The target is a DUF4326 domain-containing protein from Cyanophyceae, and the chain used here may be only one domain of it. The binder is a minibinder of 86 residues. Both chains are numbered sequentially.

Target sequence: MNLQLMNGKVTGFVGKNKIYIGRENRRYQLAPSPLANPYVIGRDGNRTEIIAKYRLWLWHNIQHWQKTRELNPVIEELLNICERLSQGQSLIFTCWCSPKACHGEVLIRCVHWMMQQDFTS

Starting binder sequence: QSVEEIATHLASKRALMFMWRAGRAGLSKEEIDNGRAAFKEVKELLIAGKASEKELEKVARKYLGKKGQKIFLPNARELLRRFRAQ

This is the structural model for those sequences.
Amino acid sequence: MNLQLMNGKVTGFVGKNKIYIGRENRRYQLAPSPLANPYVIGRDGNRTEIIAKYRLWLWHNIQHWQKTRELNPVIEELLNICERLSQGQSLIFTCWCSPKACHGEVLIRCVHWMMQQDFTS
Amino acid sequence: QSVEEIATHLASKRALMFMWRAGRAGLSKEEIDNGRAAFKEVKELLIAGKASEKELEKVARKYLGKKGQKIFLPNARELLRRFRAQ
């Protein structure tokens, strides 16, 4: 599985193998990702705190889907990523924050976890 | 990499893709979970060396209705093809 996180200002935000994971940015013509961190530094805590909140938020989305099988934009984007990786694609998540910590690292660990689960059980 | 590990990995990926397509098609949680059980049985057939297209069709009929079978079979055939390519 080949999945990386890179700052979009360094590598560009869009492209064949790139998945933008940030909020809307009208200057760069970027639509908001369903995987964007809904928590804002300052308003919702410091950087560490909002990343921890994102982890719980993402996990709650996954648990809800596991209980109900209901799709939403968060789950659909995760499943699309898993499909592309299972097809052998190499993907780059693009964000604004690298080298500073961000929700993209939580997201990579989540996708790794999903790819390792046995969904036949 | 054992045969069991390979079969489990491939079957899990196809089950996940089935769950996505079945969810988009409006299948119920019960129907989706029946498809997961179908993939478990296909995994077991692969490990035992007994998987074939005819067996996949039997598994589909055992676990799923018509709509579920239409989503299941392409994924199960891809599983069989990938397993044989190992």

The site on the target combines helix and loop. Its helices supply W65, K67, T68, E76, L79, N80, C82, E83, S86, Q87, M114 and M115, and its loops supply R69, L71, Q117, D118, F119 and T120. This gives a greasy area around W65, L79, C82, M114 and F119, acidic side chains at E76, E83 and D118, and a positive charge at R69.

The starting binder covers the site mostly with helices 1 and 2. In helix 1, L16 and M19 rest against the greasy area, the S12 side chain hydrogen-bonds to the backbone of target Q117 and F119, and R21 and R24 form salt bridges with target E83 and E76. In helix 2, D33 pairs with target R69 and K43 with target D118. Helix 4 adds one contact, from R82 to the backbone of target S86.

All of this is computed, structures and outcomes alike: a model's score for the predicted interface, not a laboratory assay, decides whether a candidate counts as higher or lower. Each candidate is compared with the incumbent, the best design so far.

## Candidate 1: L16M and W20K

With L16M and W20K together, predicted affinity is higher, and this candidate becomes the incumbent. Both positions are in helix 1. L16 touches target W65, L79, C82 and F119; M16 keeps all of these except W65. W20 lies against target L71, L79, N80 and E83, while K20 keeps L79, hydrogen-bonds to N80 and forms a salt bridge with E83. A positive charge beside an acidic residue probably helps, but the pair doesn't show how much each mutation contributes.

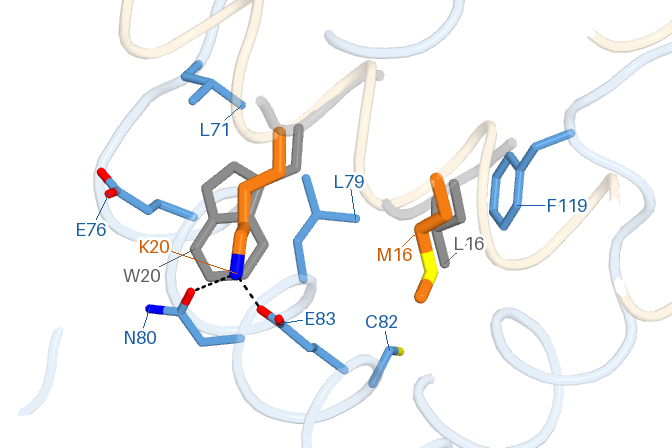
L16M and W20K near target L71, E76, L79, N80, C82, E83 and F119, with old side chains in gray, new ones in orange and target residues in blue. In every panel, a dashed line is a polar contact in that particular model; the discussion ignores those that don't recur across predictions.

## Candidate 2: S12P and A15V

The mutations S12P and A15V, again both in helix 1, give a predicted affinity that is much lower, so the incumbent stays. S12 uses its side chain to hydrogen-bond to the backbone of target Q117 and F119, and it also touches D118. P12 keeps only the D118 contact. Residue 15 touches target F119 both before and after. Proline has no hydroxyl to replace serine's hydrogen bonds, which is a likely part of the loss, though A15V is not tested separately here.

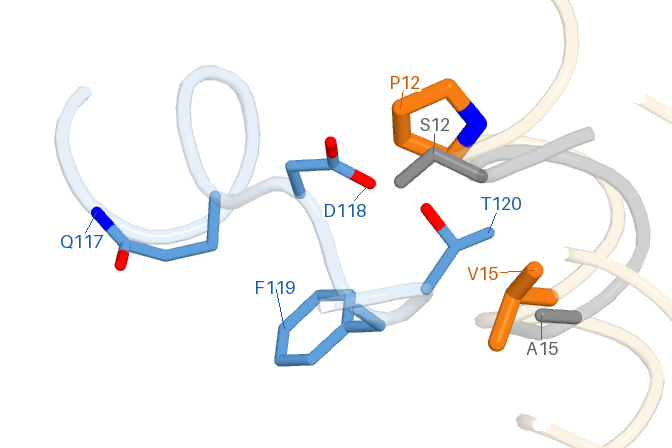
S12P and A15V near target Q117, D118, F119 and T120.

## Candidate 3: K13Q and R36I

K13Q in helix 1 is combined with R36I in helix 2. Predicted affinity is much higher, and both mutations carry forward in the new incumbent. Residue 13 touches target S86 as lysine and as glutamine. The larger change is at position 36: R36 sits close to target R69, a like charge, while its side chain hydrogen-bonds to the backbone of target F119 and S121. I36 gives up those bonds and makes only light contact with R69, F119 and T120. Relief from the repulsion between two arginines may outweigh the lost hydrogen bonds, but the two mutations are not separated.

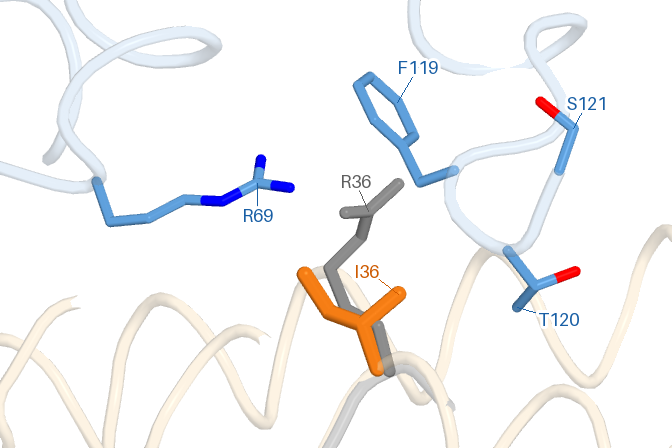
R36I near target R69, F119, T120 and S121.

## Candidate 4: S12R

S12R is a single mutation in helix 1, and its predicted affinity is much lower. The incumbent keeps S12. Arginine loses the side-chain hydrogen bonds to the backbone of target Q117 and F119 and lies against Q116 and D118 instead. Nearby, I36 and K40 of the binder gain contacts with target F119 and T120, while T8 loses its contact with D118. The missing hydrogen bonds are the likeliest cause, since the new contacts, including one with an acidic residue, do not make up for them.

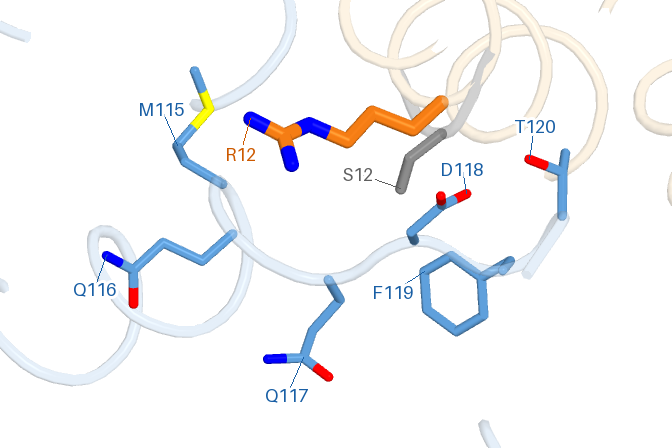
S12R near target M115, Q116, Q117, D118, F119 and T120.

## Candidate 5: M17R and K20P

M17R and K20P, both in helix 1, bring predicted affinity far below the incumbent's, and neither is kept. M17 touches target E83, and R17 adds a salt bridge to it. K20, however, has a salt bridge with that same E83 and a hydrogen bond to N80, and P20 has neither, only contacts with L71 and L79. The binder's R24 also loses its hydrogen bond to target N80. Proline tends to disturb a helix as well as removing the lysine's charge, so K20P is the more likely source of the loss, but this pair can't prove it.

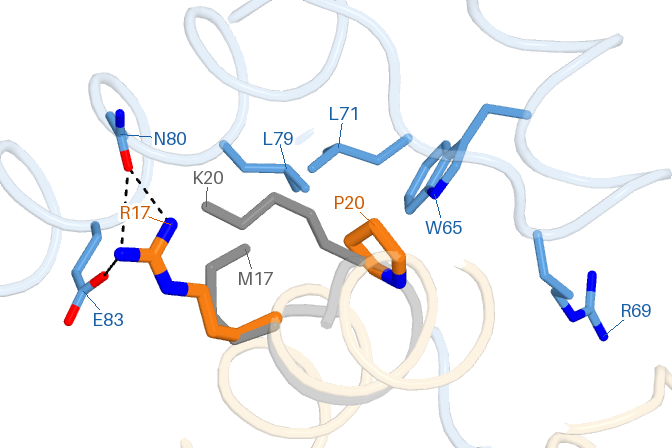
M17R and K20P near target W65, R69, L71, L79, N80 and E83, with the old binder laid onto the new pose.

## Candidate 6: R82P

For R82P, in helix 4, predicted affinity is essentially unchanged, and the incumbent stays as it is. The R82 side chain hydrogen-bonds to the backbone of target S86. P82 has no steady contact with the target at all. This suggests that the bond to S86 adds little to the predicted interface.

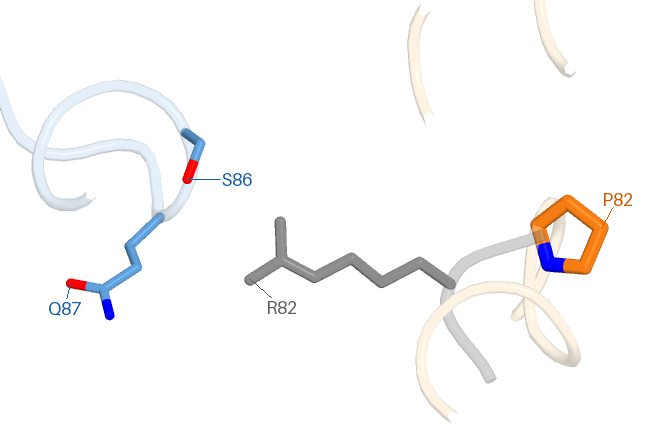
R82P near target S86 and Q87.

## Candidate 7: M17F

M17F changes one helix 1 residue and leaves predicted affinity about level, so M17 remains. The methionine touches target E83; the phenylalanine reaches C82 and S86 as well. The wider contact brings no visible gain. Since one nonpolar side chain replaces another, the position may simply tolerate either.

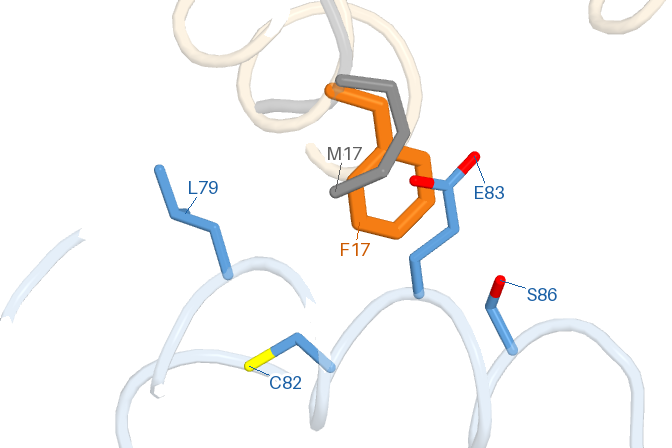
M17F near target L79, C82, E83 and S86.

## Candidate 8: S12R and R24K

Here S12R returns, now with R24K, also in helix 1. Predicted affinity is much lower, and the incumbent keeps both original residues. R12 again trades the hydrogen bonds to the backbone of target Q117 and F119 for contacts with Q116 and D118. K24 keeps the salt bridge that R24 makes with target E76 and gains a contact with L71, but it loses the hydrogen bond to N80. S12R alone already has a large cost, so this candidate says little about R24K.

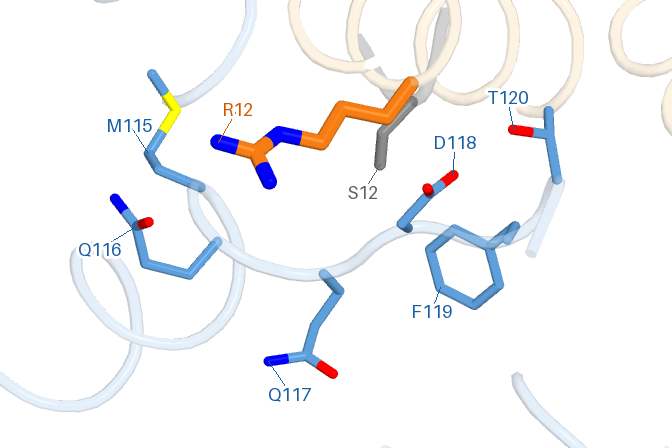
S12R near target M115, Q116, Q117, D118, F119 and T120.

## Candidate 9: I32L and F39A

I32L and F39A are both in helix 2, and with them predicted affinity is lower. Neither is carried forward. Residue 32 touches target R69 as isoleucine and as leucine, and residue 39 only grazes target T120 in either form. Elsewhere, A15 gains a contact with target F119 and I36 gains one with T120. The contacts don't explain the drop, and the pair doesn't show which mutation causes it.

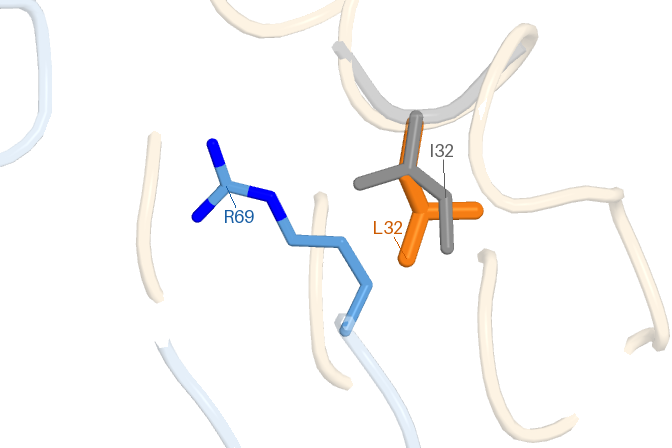
I32L near target R69.

## Candidate 10: M19K and I36V

M19K in helix 1 is paired with I36V in helix 2, and predicted affinity is much lower, leaving the incumbent in place. M19 lies against target W65, R69 and F119, and I36 makes light contact with R69, F119 and T120. The model does not settle on a reliable placement for this candidate, so its new contacts can't be read. A plausible reason is that K19 would put a positive charge among aromatic residues and close to R69, which is also positive. The part played by I36V stays open.

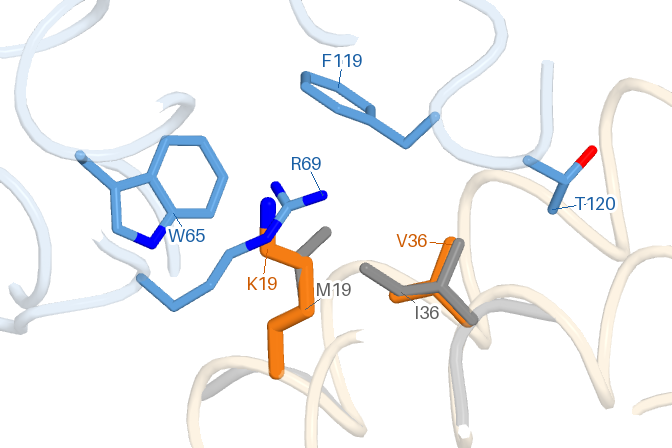
M19K and I36V near target W65, R69, F119 and T120, with the variant laid onto the earlier design's pose.

## Candidate 11: K29L

K29L, in helix 2, gives a lower predicted affinity, and K29 is retained. Both the lysine and the leucine touch target T68 and R69, and no other contact changes. Lost attraction is a poor explanation, because the neighboring target residue R69 carries the same charge as lysine. The cause is not visible in the contacts.

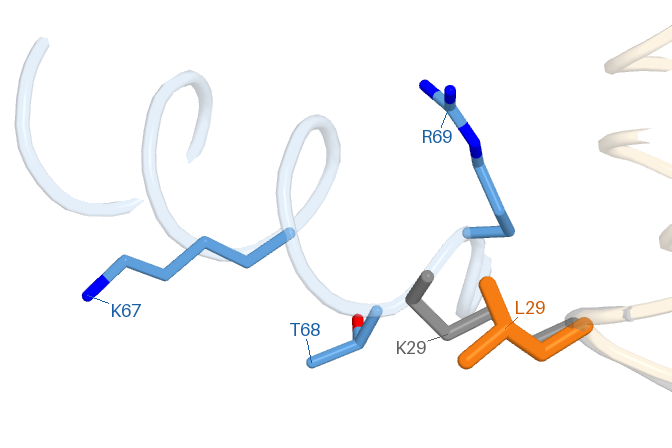
K29L near target K67, T68 and R69.

## Candidate 12: F39N

With F39N in helix 2, predicted affinity is about the same, and the incumbent keeps F39. Either residue only brushes target T120. Around it, the binder's A15 gains a contact with target F119, while K43 loses its salt bridge with D118. Such light contact suggests that position 39 has little direct role at the interface.

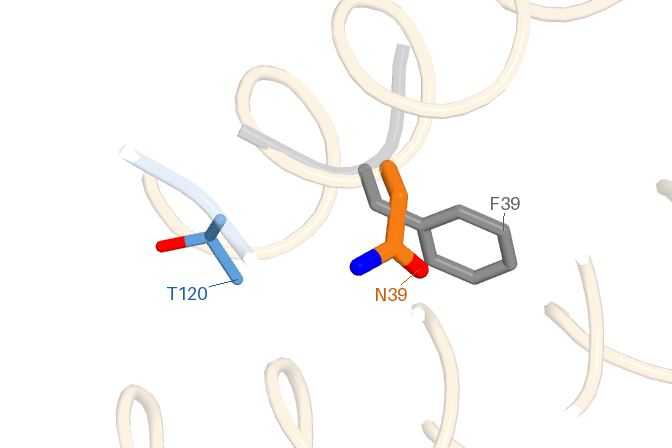
F39N near target T120.

## Candidate 13: K20S and D33T

K20S in helix 1 and D33T in helix 2 come together, and predicted affinity is much lower, so both are dropped. K20 has its salt bridge with target E83, its hydrogen bond to N80 and its contact with L79; S20 only skims L79 and E83. D33 forms a salt bridge with target R69, which T33 reduces to a slight touch. The hydrogen bonds from R24 to target N80 and from R82 to the backbone of S86 disappear too. Losing two charge pairs at once is a likely reason, though their separate shares are unknown.

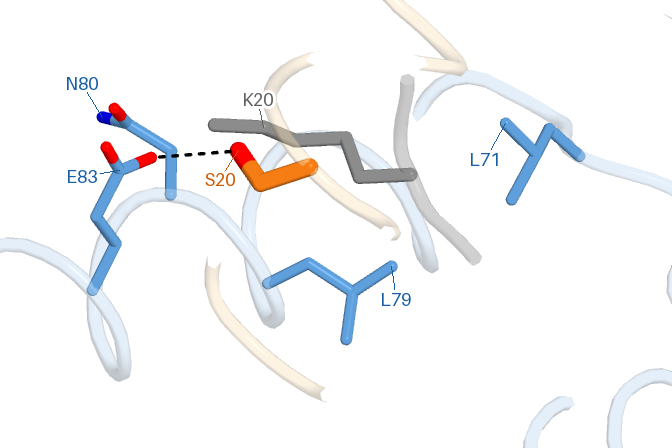
K20S near target L71, L79, N80 and E83.

## Candidate 14: M16W

M16W replaces one helix 1 residue, and predicted affinity is much lower. M16 stays. The methionine sits against target L79, C82, M114 and F119, at the center of the greasy area. With tryptophan the model finds no dependable placement, so there are no new contacts to compare. Tryptophan is nonpolar enough for these neighbors but much bulkier, so size is the likelier problem.

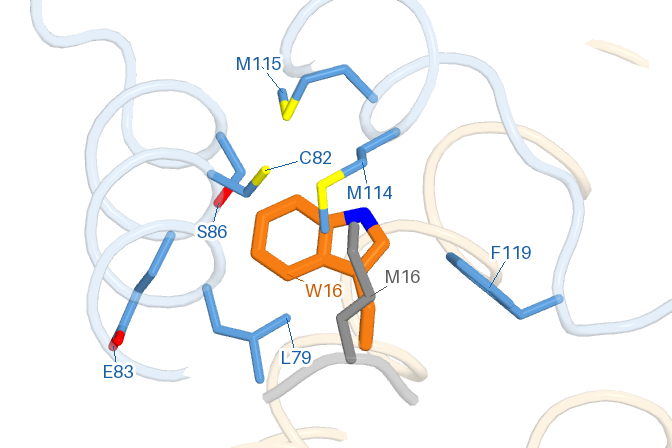
M16W near target L79, C82, E83, S86, M114, M115 and F119.

## Candidate 15: N75E

N75E is in helix 4, and its predicted affinity is higher. The mutation carries forward, making this candidate the incumbent. Neither N75 nor E75 has a steady contact with the target, so nothing at the interface explains the gain. Any effect would have to be indirect, and the contacts don't show what it is.

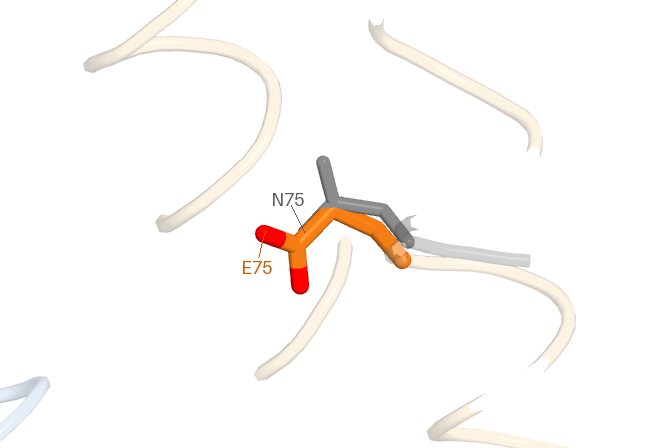
N75E, with no target residue close enough to be drawn.

## Candidate 16: I36F

I36F, in helix 2, makes predicted affinity much lower, and the incumbent keeps I36. The isoleucine touches target R69, F119 and T120 only lightly, whereas F36 lies firmly against R69 and F119. Around it, K43 gains a hydrogen bond to the backbone of target T120 but loses its salt bridge with D118, and M16 loses contact with M114. The larger ring may be too big for this spot, so more contact here does not mean a better predicted fit.

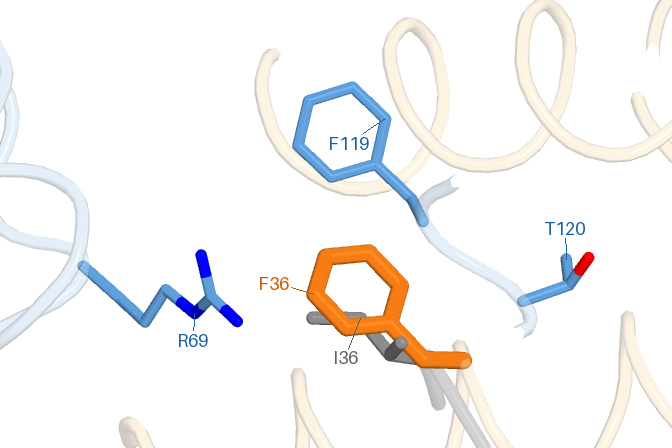
I36F near target R69, F119 and T120.

## Candidate 17: K20Q

K20Q, a single mutation in helix 1, has a lower predicted affinity, and K20 stays in the incumbent. Q20 still touches target L79 and hydrogen-bonds to E76 and N80, but the salt bridge between K20 and target E83 is gone. R14 of the binder now pairs with E83, while R24 loses its hydrogen bond to N80. Glutamine is polar but uncharged, so it can't replace lysine's attraction to E83, which probably accounts for the drop.

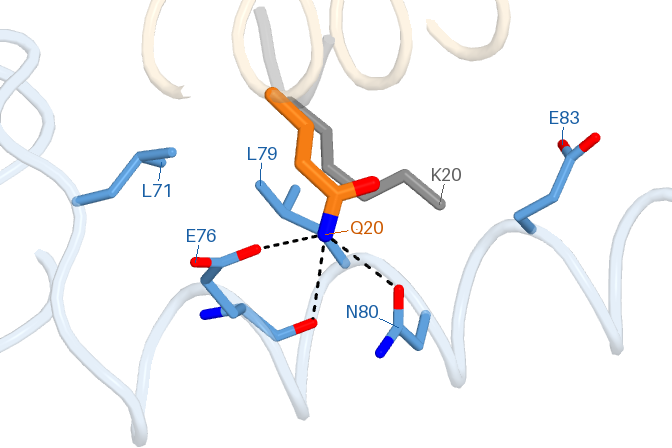
K20Q near target L71, E76, L79, N80 and E83.

## The final design

The overall best is the incumbent set by candidate 15. It carries L16M, W20K, K13Q, R36I and N75E, and its predicted affinity is much higher than the starting design's.

Final binder sequence: QSVEEIATHLASQRAMMFMKRAGRAGLSKEEIDNGIAAFKEVKELLIAGKASEKELEKVARKYLGKKGQKIFLPEARELLRRFRAQ

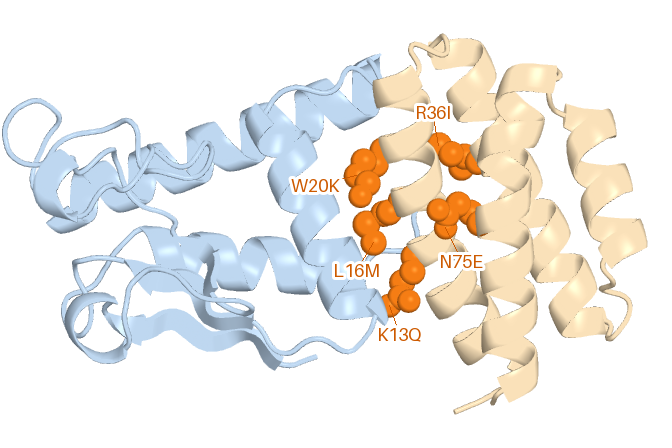
The whole final complex, with the target in pale blue, the binder in pale orange and the side chains that differ from the start as orange spheres.

## What this target wants from a binder

The predictions favor a helix 1 that matches the target's greasy and acidic areas in turn. Position 16 needs a flexible, medium-sized nonpolar side chain against target L79, C82, M114 and F119. Methionine serves well there, and tryptophan is best avoided. Position 19 also appears to want a nonpolar residue, although its lysine variant was tested only alongside I36V.

Position 20 favors lysine, facing target E83 and N80. Glutamine alone is worse, and the proline and serine candidates, each with a second mutation, are much worse. R21 and R24 add positive charge opposite target E83 and E76, but R21 was never varied and R24K never tested alone.

Position 12 wants a small side chain that can hydrogen-bond to the backbone of target Q117 and F119. Serine does this; arginine is costly by itself, and proline fares badly alongside A15V.

In helix 2, position 36 near target R69 favors isoleucine. Phenylalanine is much worse, and the gain on replacing arginine came together with K13Q. D33 is worth keeping for its salt bridge with R69, though its one variant was paired with K20S. Lysine is preferred over leucine at position 29, for no clear reason.

Some positions look forgiving: M17 accepts phenylalanine, F39 accepts asparagine and R82 accepts proline, each with little predicted change. N75E is a reminder that a helpful mutation can lie away from the interface, where contacts offer no explanation.